Client: What kind of surface does this binder cover?

Consultant: A mostly helical face of a DUF6884 domain-containing protein from unclassified Theionarchaea. Hydrophobic side chains line a long helix near the C-terminus, with charged and polar ones around them.

Client: The target sequence is: MVKDMSQYLLIIGCSQKKDPSQTLMKALNRYNGVNFKVIKKFKRERKLPENLDIVIISAKYGFLKLDEYIDDYDLRMTKKRAQELHPAILNELEELISNNTYKEIFINLGKDYLPAIEGFEKYVTCPVLYAQGRIGEKLRDMKKWIIRISLFSENQKTLTDLVLQNSG

The starting design, an 80-residue minibinder, is: HEEEAVKKLLERLIESAKFYIKFFEEDDIKSPEAKKLLAELKIRLEKMKNSLGSSPEEKRKRMERAIMTLFRLAEVFMKE

Consultant: Its first and third helices form most of the interface. All structures and outcomes here are computed, not measured. Each mutant is compared with the parent, the best design so far. Swapped residues always belong to the binder, and the partners they touch to the target.

Client: Leu13 only grazes Asn155, while Arg60 touches Asn166 and hydrogen-bonds to Leu162's backbone. Is Leu13His + Arg60Phe likely to hurt the interaction?

Consultant: Yes, the prediction says it does. His13 hydrogen-bonds to Thr158, and Phe60 lies against Asp161, Leu162 and Gln165. Phenylalanine cannot make arginine's hydrogen bond, which may matter, but the two swaps' effects can't be separated.

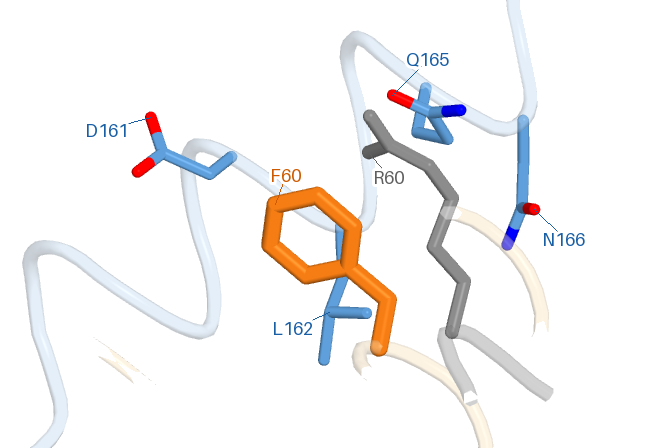
Arg60Phe beside Asp161, Leu162, Gln165 and Asn166, with the old side chain gray, the new one orange and target residues blue. Dashes in these pictures mark polar contacts in a single prediction; some don't hold up in repeat predictions, and the text doesn't count them.

Client: Ile67 rests on Asn155, Thr158 and Leu159, and Ala74 on Leu151. Is Ile67Asn + Ala74Gln bad news for binding?

Consultant: Yes, it's predicted to be bad news, and the binder's placement becomes uncertain. Both swaps put polar amides against a largely hydrophobic stripe, probably a poor trade.

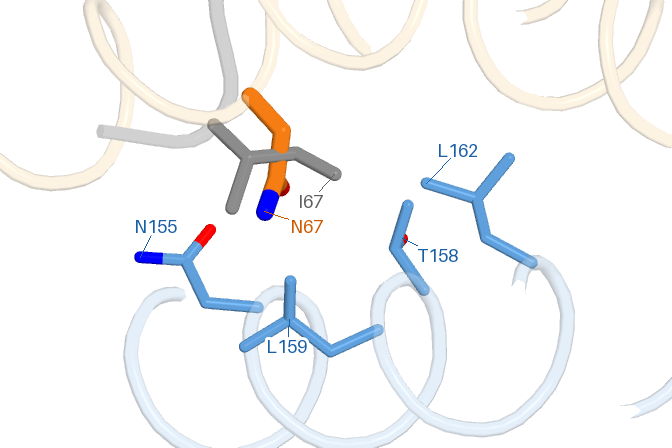
Ile67Asn near the target's Asn155, Thr158, Leu159 and Leu162.

Client: Arg60 has its bond to Leu162, and Met78 lies against Lys144, Trp145 and Arg148. Can Arg60Ile + Met78Asn out-bind the parent?

Consultant: No, it's expected to fall short, with no reliable binding arrangement. Isoleucine lacks arginine's reach and polar tip, and asparagine lacks methionine's greasy length. Either could be responsible.

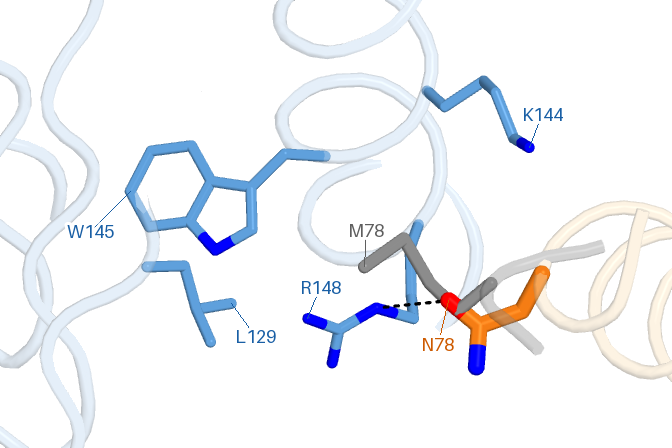
Met78Asn near the target's Lys144, Trp145 and Arg148.

Client: Tyr20 touches Lys47, Ile147 and Leu151, and hydrogen-bonds to Glu154 and Leu151's backbone. Does Tyr20Lys impair binding?

Consultant: Yes, predicted binding is severely impaired, and the binder has no dependable position. Lysine might seem a partner for Glu154, but it removes the ring and brings positive charge near Lys47. The site probably needs tyrosine's flat surface and hydroxyl.

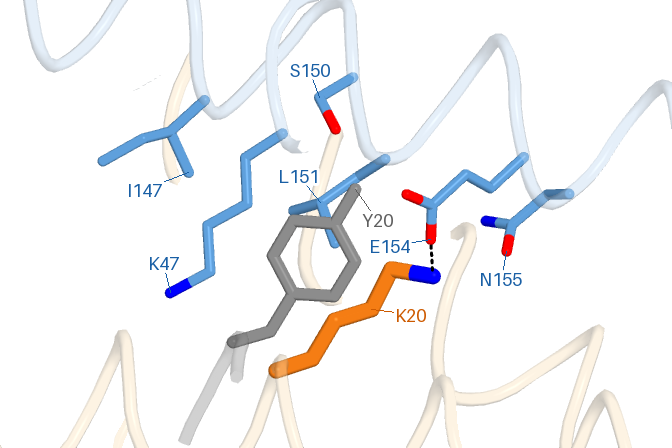
Tyr20Lys among the target's Lys47, Ile147, Leu151 and Glu154.

Client: Asp27 forms a salt bridge with Arg140. Does Asp27Glu make this a better binder?

Consultant: No, it's predicted to be about the same, so the parent stays. Glu27 bridges to both Arg140 and Lys143. The charge is preserved, and an additional ion pair on an exposed edge may be worth little.

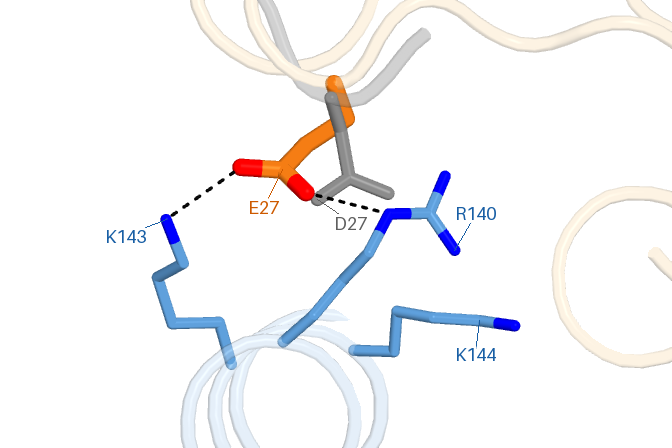
Asp27Glu beside the target's Arg140, Lys143 and Lys144.

Client: Tyr20 covers Ile147 and Leu151, and Ile67 meets Asn155, Thr158 and Leu159. Is Tyr20Ala + Ile67Val likely to hurt?

Consultant: Yes, it likely does, and the modelled arrangement is unreliable. Both side chains shrink, presumably leaving gaps, and alanine also gives up tyrosine's hydrogen bonds.

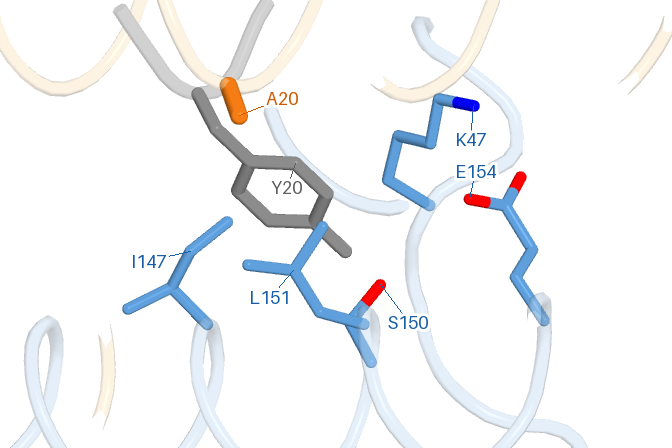
Tyr20Ala near the target's Lys47, Ile147, Leu151 and Glu154.

Client: Glu2 only brushes Gln165 and Asn166. Is Glu2Arg bad news?

Consultant: No, it's predicted to be good news, and this mutant becomes the parent. Arg2 hydrogen-bonds to Gln165's backbone, although the binder's Arg12 loses its salt bridge with Asp161. Arginine can donate to a backbone carbonyl where glutamate cannot, which plausibly secures this end of the first helix.

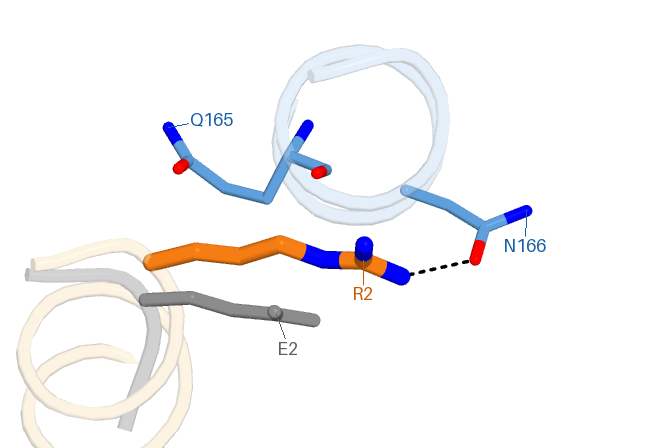
Glu2Arg beside the target's Gln165 and Asn166.

Client: Leu9 sits against Asp161 and Leu162, and Phe19 against Glu45, Lys47 and Ile147. Can Leu9Arg + Phe19Glu out-bind this parent?

Consultant: No, it falls far short in the prediction, with no trustworthy placement. Charged partners are nearby, but both swaps sacrifice hydrophobic contact, and Glu19 could also repel Glu45.

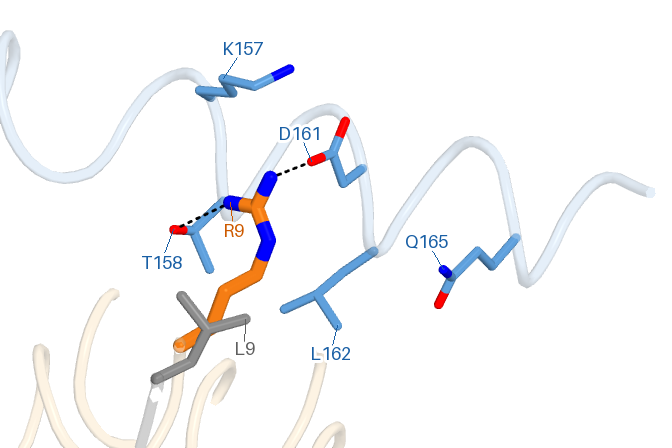
Leu9Arg near the target's Thr158, Asp161, Leu162 and Gln165.

Client: Tyr20 bonds to Glu154 and Leu151's backbone, and Asp27 pairs with Arg140. Does Tyr20Trp + Asp27Asn impair binding?

Consultant: Yes, modelled binding is impaired. Trp20 keeps the ring contacts and the Glu154 bond, but not the backbone bond. Neutral Asn27 trades the salt bridge for a hydrogen bond to Lys143. Either loss could explain the result.

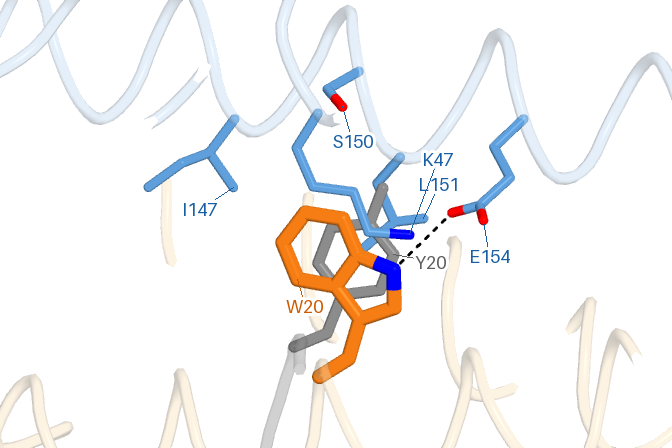
Tyr20Trp among the target's Lys47, Ile147, Leu151 and Glu154.

Client: With Tyr20 lying against Lys47, Ile147 and Leu151, does Tyr20Arg make a better binder?

Consultant: No, a much worse one by prediction, and its position is uncertain. As with lysine, a flexible positive side chain seems unable to replace an aromatic ring on this patch.

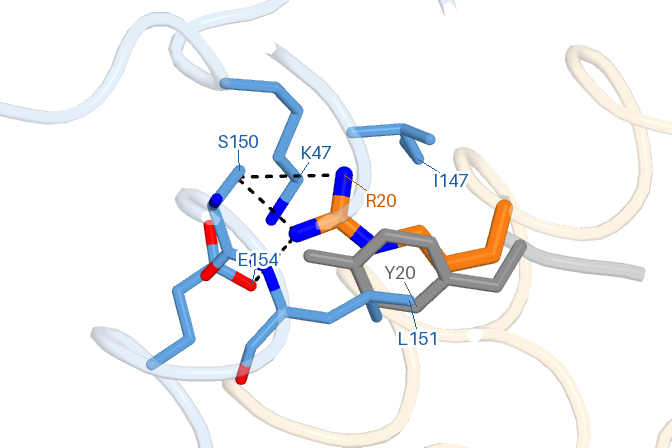
Tyr20Arg near the target's Lys47, Ile147, Leu151 and Glu154.

Client: Phe19 contacts Glu45, Lys47 and Ile147. Is Phe19Met likely to hurt the interaction?

Consultant: Yes, it's expected to. Met19 keeps only Lys47, and the binder's Glu26 ends up near the like-charged Glu45. Hydrophobicity alone appears insufficient, so phenylalanine's shape probably matters.

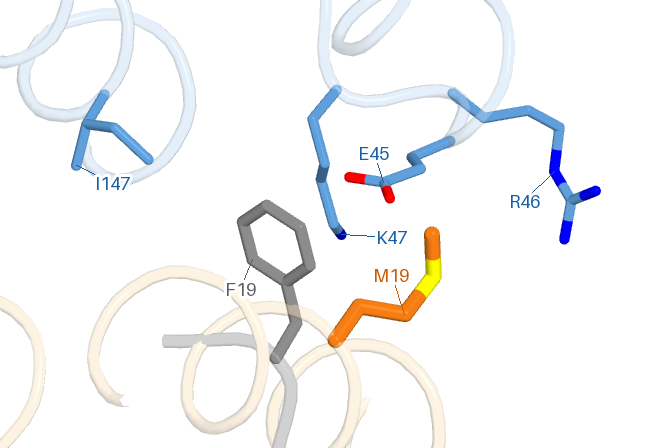
Phe19Met beside the target's Glu45, Lys47 and Ile147.

Client: Glu26 hardly reaches Lys41, while Ile67 rests on Asn155, Thr158 and Leu159. Is Glu26Tyr + Ile67Met bad news?

Consultant: Yes, very bad news in the prediction. Tyr26 finds no lasting partner, and Met67 loses Asn155. The binder's Tyr20 also loses its backbone bond and Asp27 its salt bridge, suggesting a wider shift that can't be pinned on either swap.

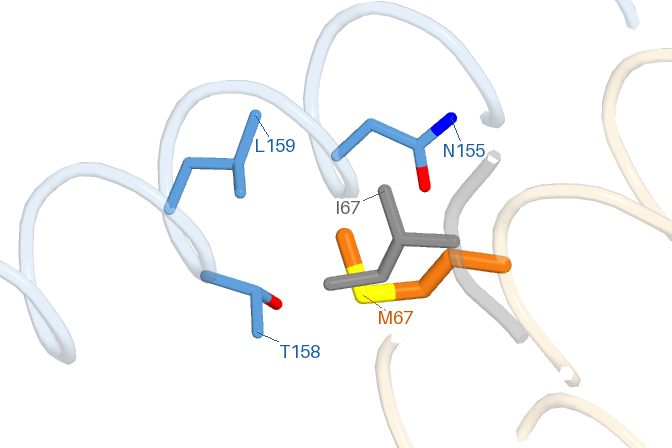
Ile67Met beside the target's Asn155, Thr158 and Leu159.

Client: Phe23 lies on Phe42 and Ile147, and Leu70 on Leu151. Can Phe23Ala + Leu70Ile out-bind the parent?

Consultant: No, it's computed to fall short. Ile70 touches Leu151 and Asn155, but Ala23 leaves Phe42 and scarcely reaches Ile147. The missing ring is the likelier cause, though neither swap is tested alone.

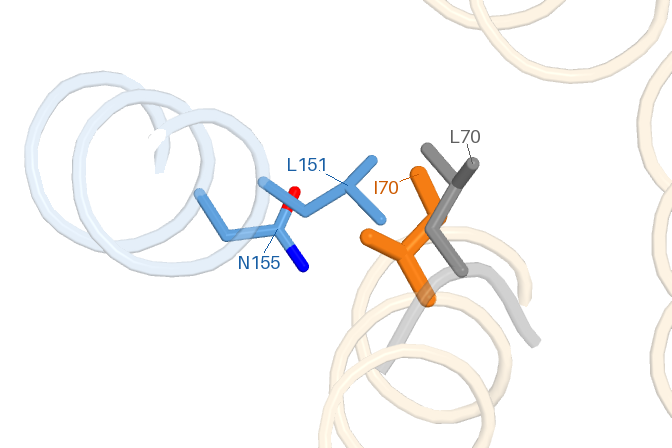
Leu70Ile beside the target's Leu151 and Asn155.

Client: Phe77 touches Lys144 and makes a backbone hydrogen bond to it. Does Phe77Trp impair binding?

Consultant: No, it improves predicted binding, and joins Glu2Arg in the new parent. Trp77 spans Lys144 and Ile147. The larger ring probably covers more hydrophobic surface, outweighing the lost backbone bond and the loss of the binder's Glu80 salt bridge with Arg140.

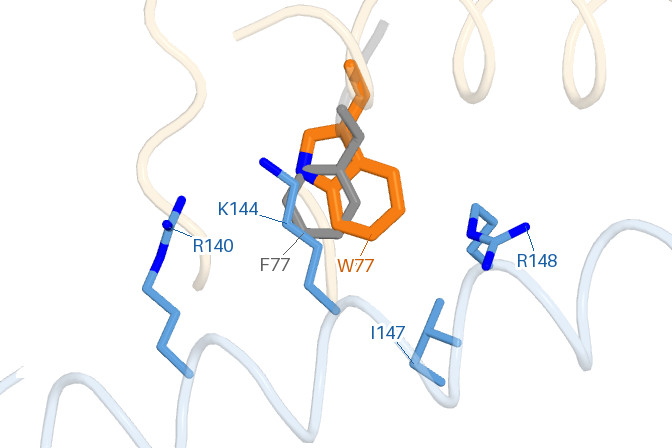
Phe77Trp near the target's Arg140, Lys144, Ile147 and Arg148.

Client: Arg60 now rests against Leu162 and Asn166. Does Arg60Ile make a better binder?

Consultant: No, a far worse one is predicted. Ile60 keeps Leu162 but misses Asn166. That small contact change doesn't fully explain the drop, though the earlier mutants with phenylalanine or isoleucine here also fit a preference for a long, polar side chain.

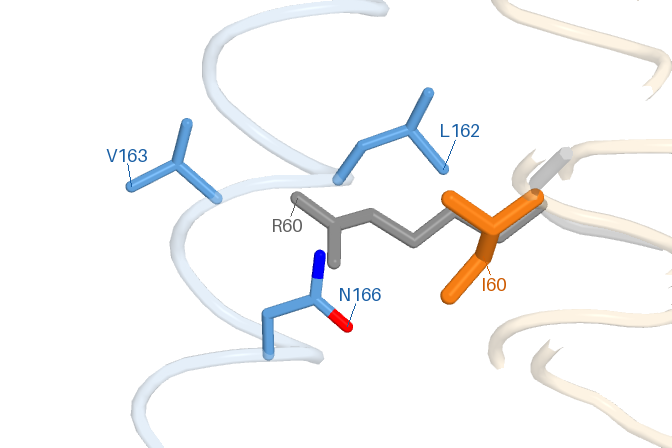
Arg60Ile beside the target's Leu162, Val163 and Asn166.

Client: Met68 has no consistent target contact, and Met78 now touches only Arg148. Is Met68Asn + Met78Leu likely to hurt?

Consultant: No, it should help according to the prediction, and both swaps enter the parent. Leu78 nestles against Lys144, Arg148 and Phe152, while Asn68 stays out of contact. Leucine's hydrophobic fit is a plausible reason, but an indirect contribution from Asn68 can't be excluded.

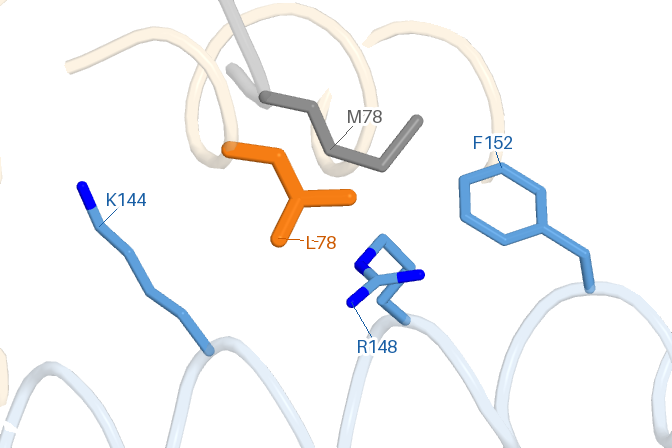
Met78Leu beside the target's Lys144, Arg148 and Phe152.

Client: Phe19 now meets Lys41, Phe42, Glu45 and Lys47, while Lys30, in a loop, has no regular partner. Is Phe19Trp + Lys30Arg bad news?

Consultant: Yes, the prediction is unfavorable. Trp19 gains Ile147 and a hydrogen bond to Glu45 but leaves Lys41, and Arg30 finds no partner. The binder's Tyr20 loses Ile147, so the bigger ring may be crowding it.

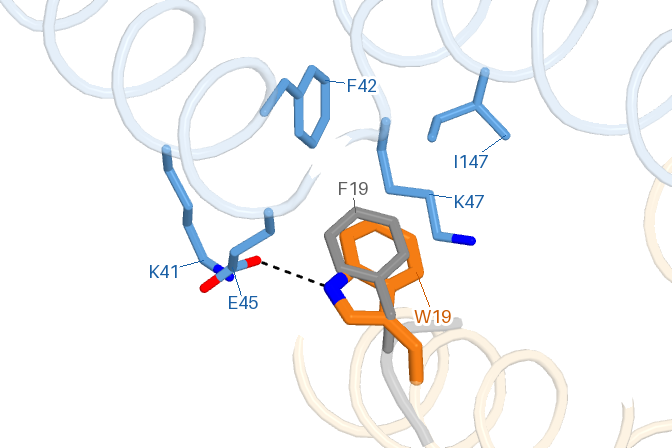
Phe19Trp, from the double mutant, among the target's Lys41, Phe42, Glu45, Lys47 and Ile147.

Client: With Phe19 on those same partners, can Phe19Trp alone out-bind the parent?

Consultant: No, it's also predicted to fall short, so Lys30Arg isn't needed for the decline. Trp19 again bonds to Glu45 and reaches Ile147 at Tyr20's apparent expense, and the binder's Glu26 loses a salt bridge with Lys41. Taken with methionine, this suggests that phenylalanine has the size and shape the site suits.

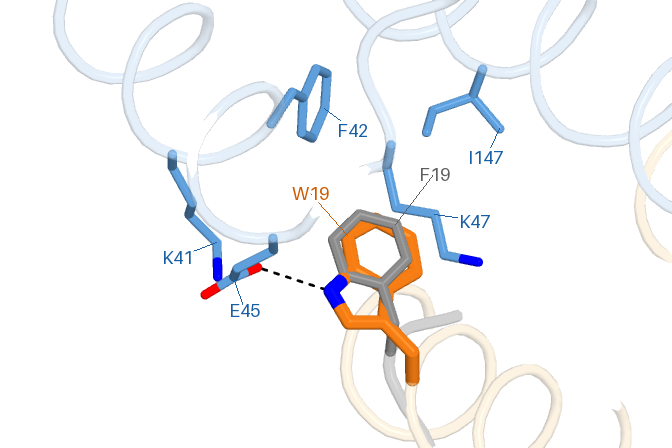
Phe19Trp alone among the target's Lys41, Phe42, Glu45, Lys47 and Ile147.

Client: Which design comes out best overall?

Consultant: The one carrying Glu2Arg + Met68Asn + Phe77Trp + Met78Leu. It is predicted to bind far better than the start, with a confidently modelled interface. Its sequence is: HREEAVKKLLERLIESAKFYIKFFEEDDIKSPEAKKLLAELKIRLEKMKNSLGSSPEEKRKRMERAINTLFRLAEVWLKE

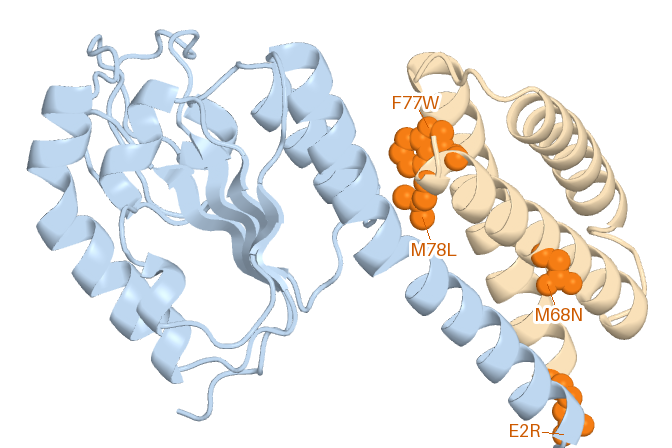
The whole final complex, with the target pale blue, the binder pale orange and side chains that differ from the start as orange spheres.

Client: What does this target want from a binder?

Consultant: The predictions favor aromatic rings on the first helix. Tyr20 covers the target's Ile147 and Leu151 and bonds to Glu154, while Phe19 fits beside Phe42, Glu45 and Lys47. Phe23, over Phe42 and Ile147, looks useful too, although it is only changed in a pair.

On the third helix they favor hydrophobic side chains, with Trp77 over Lys144 and Ile147 and, on evidence from paired swaps, Ile67 by Leu159 and Leu78 by Phe152. Near the target's C-terminus they favor arginines, with Arg2 reaching Gln165's backbone and Arg60 beside Leu162. Either aspartate or glutamate serves at binder position 27, opposite Arg140.

They argue against lysine or arginine at binder position 20, methionine or tryptophan at 19, and isoleucine at 60. More tentatively, they discourage shrinking the hydrophobic contact residues or making them polar, even where a charged partner lies close by.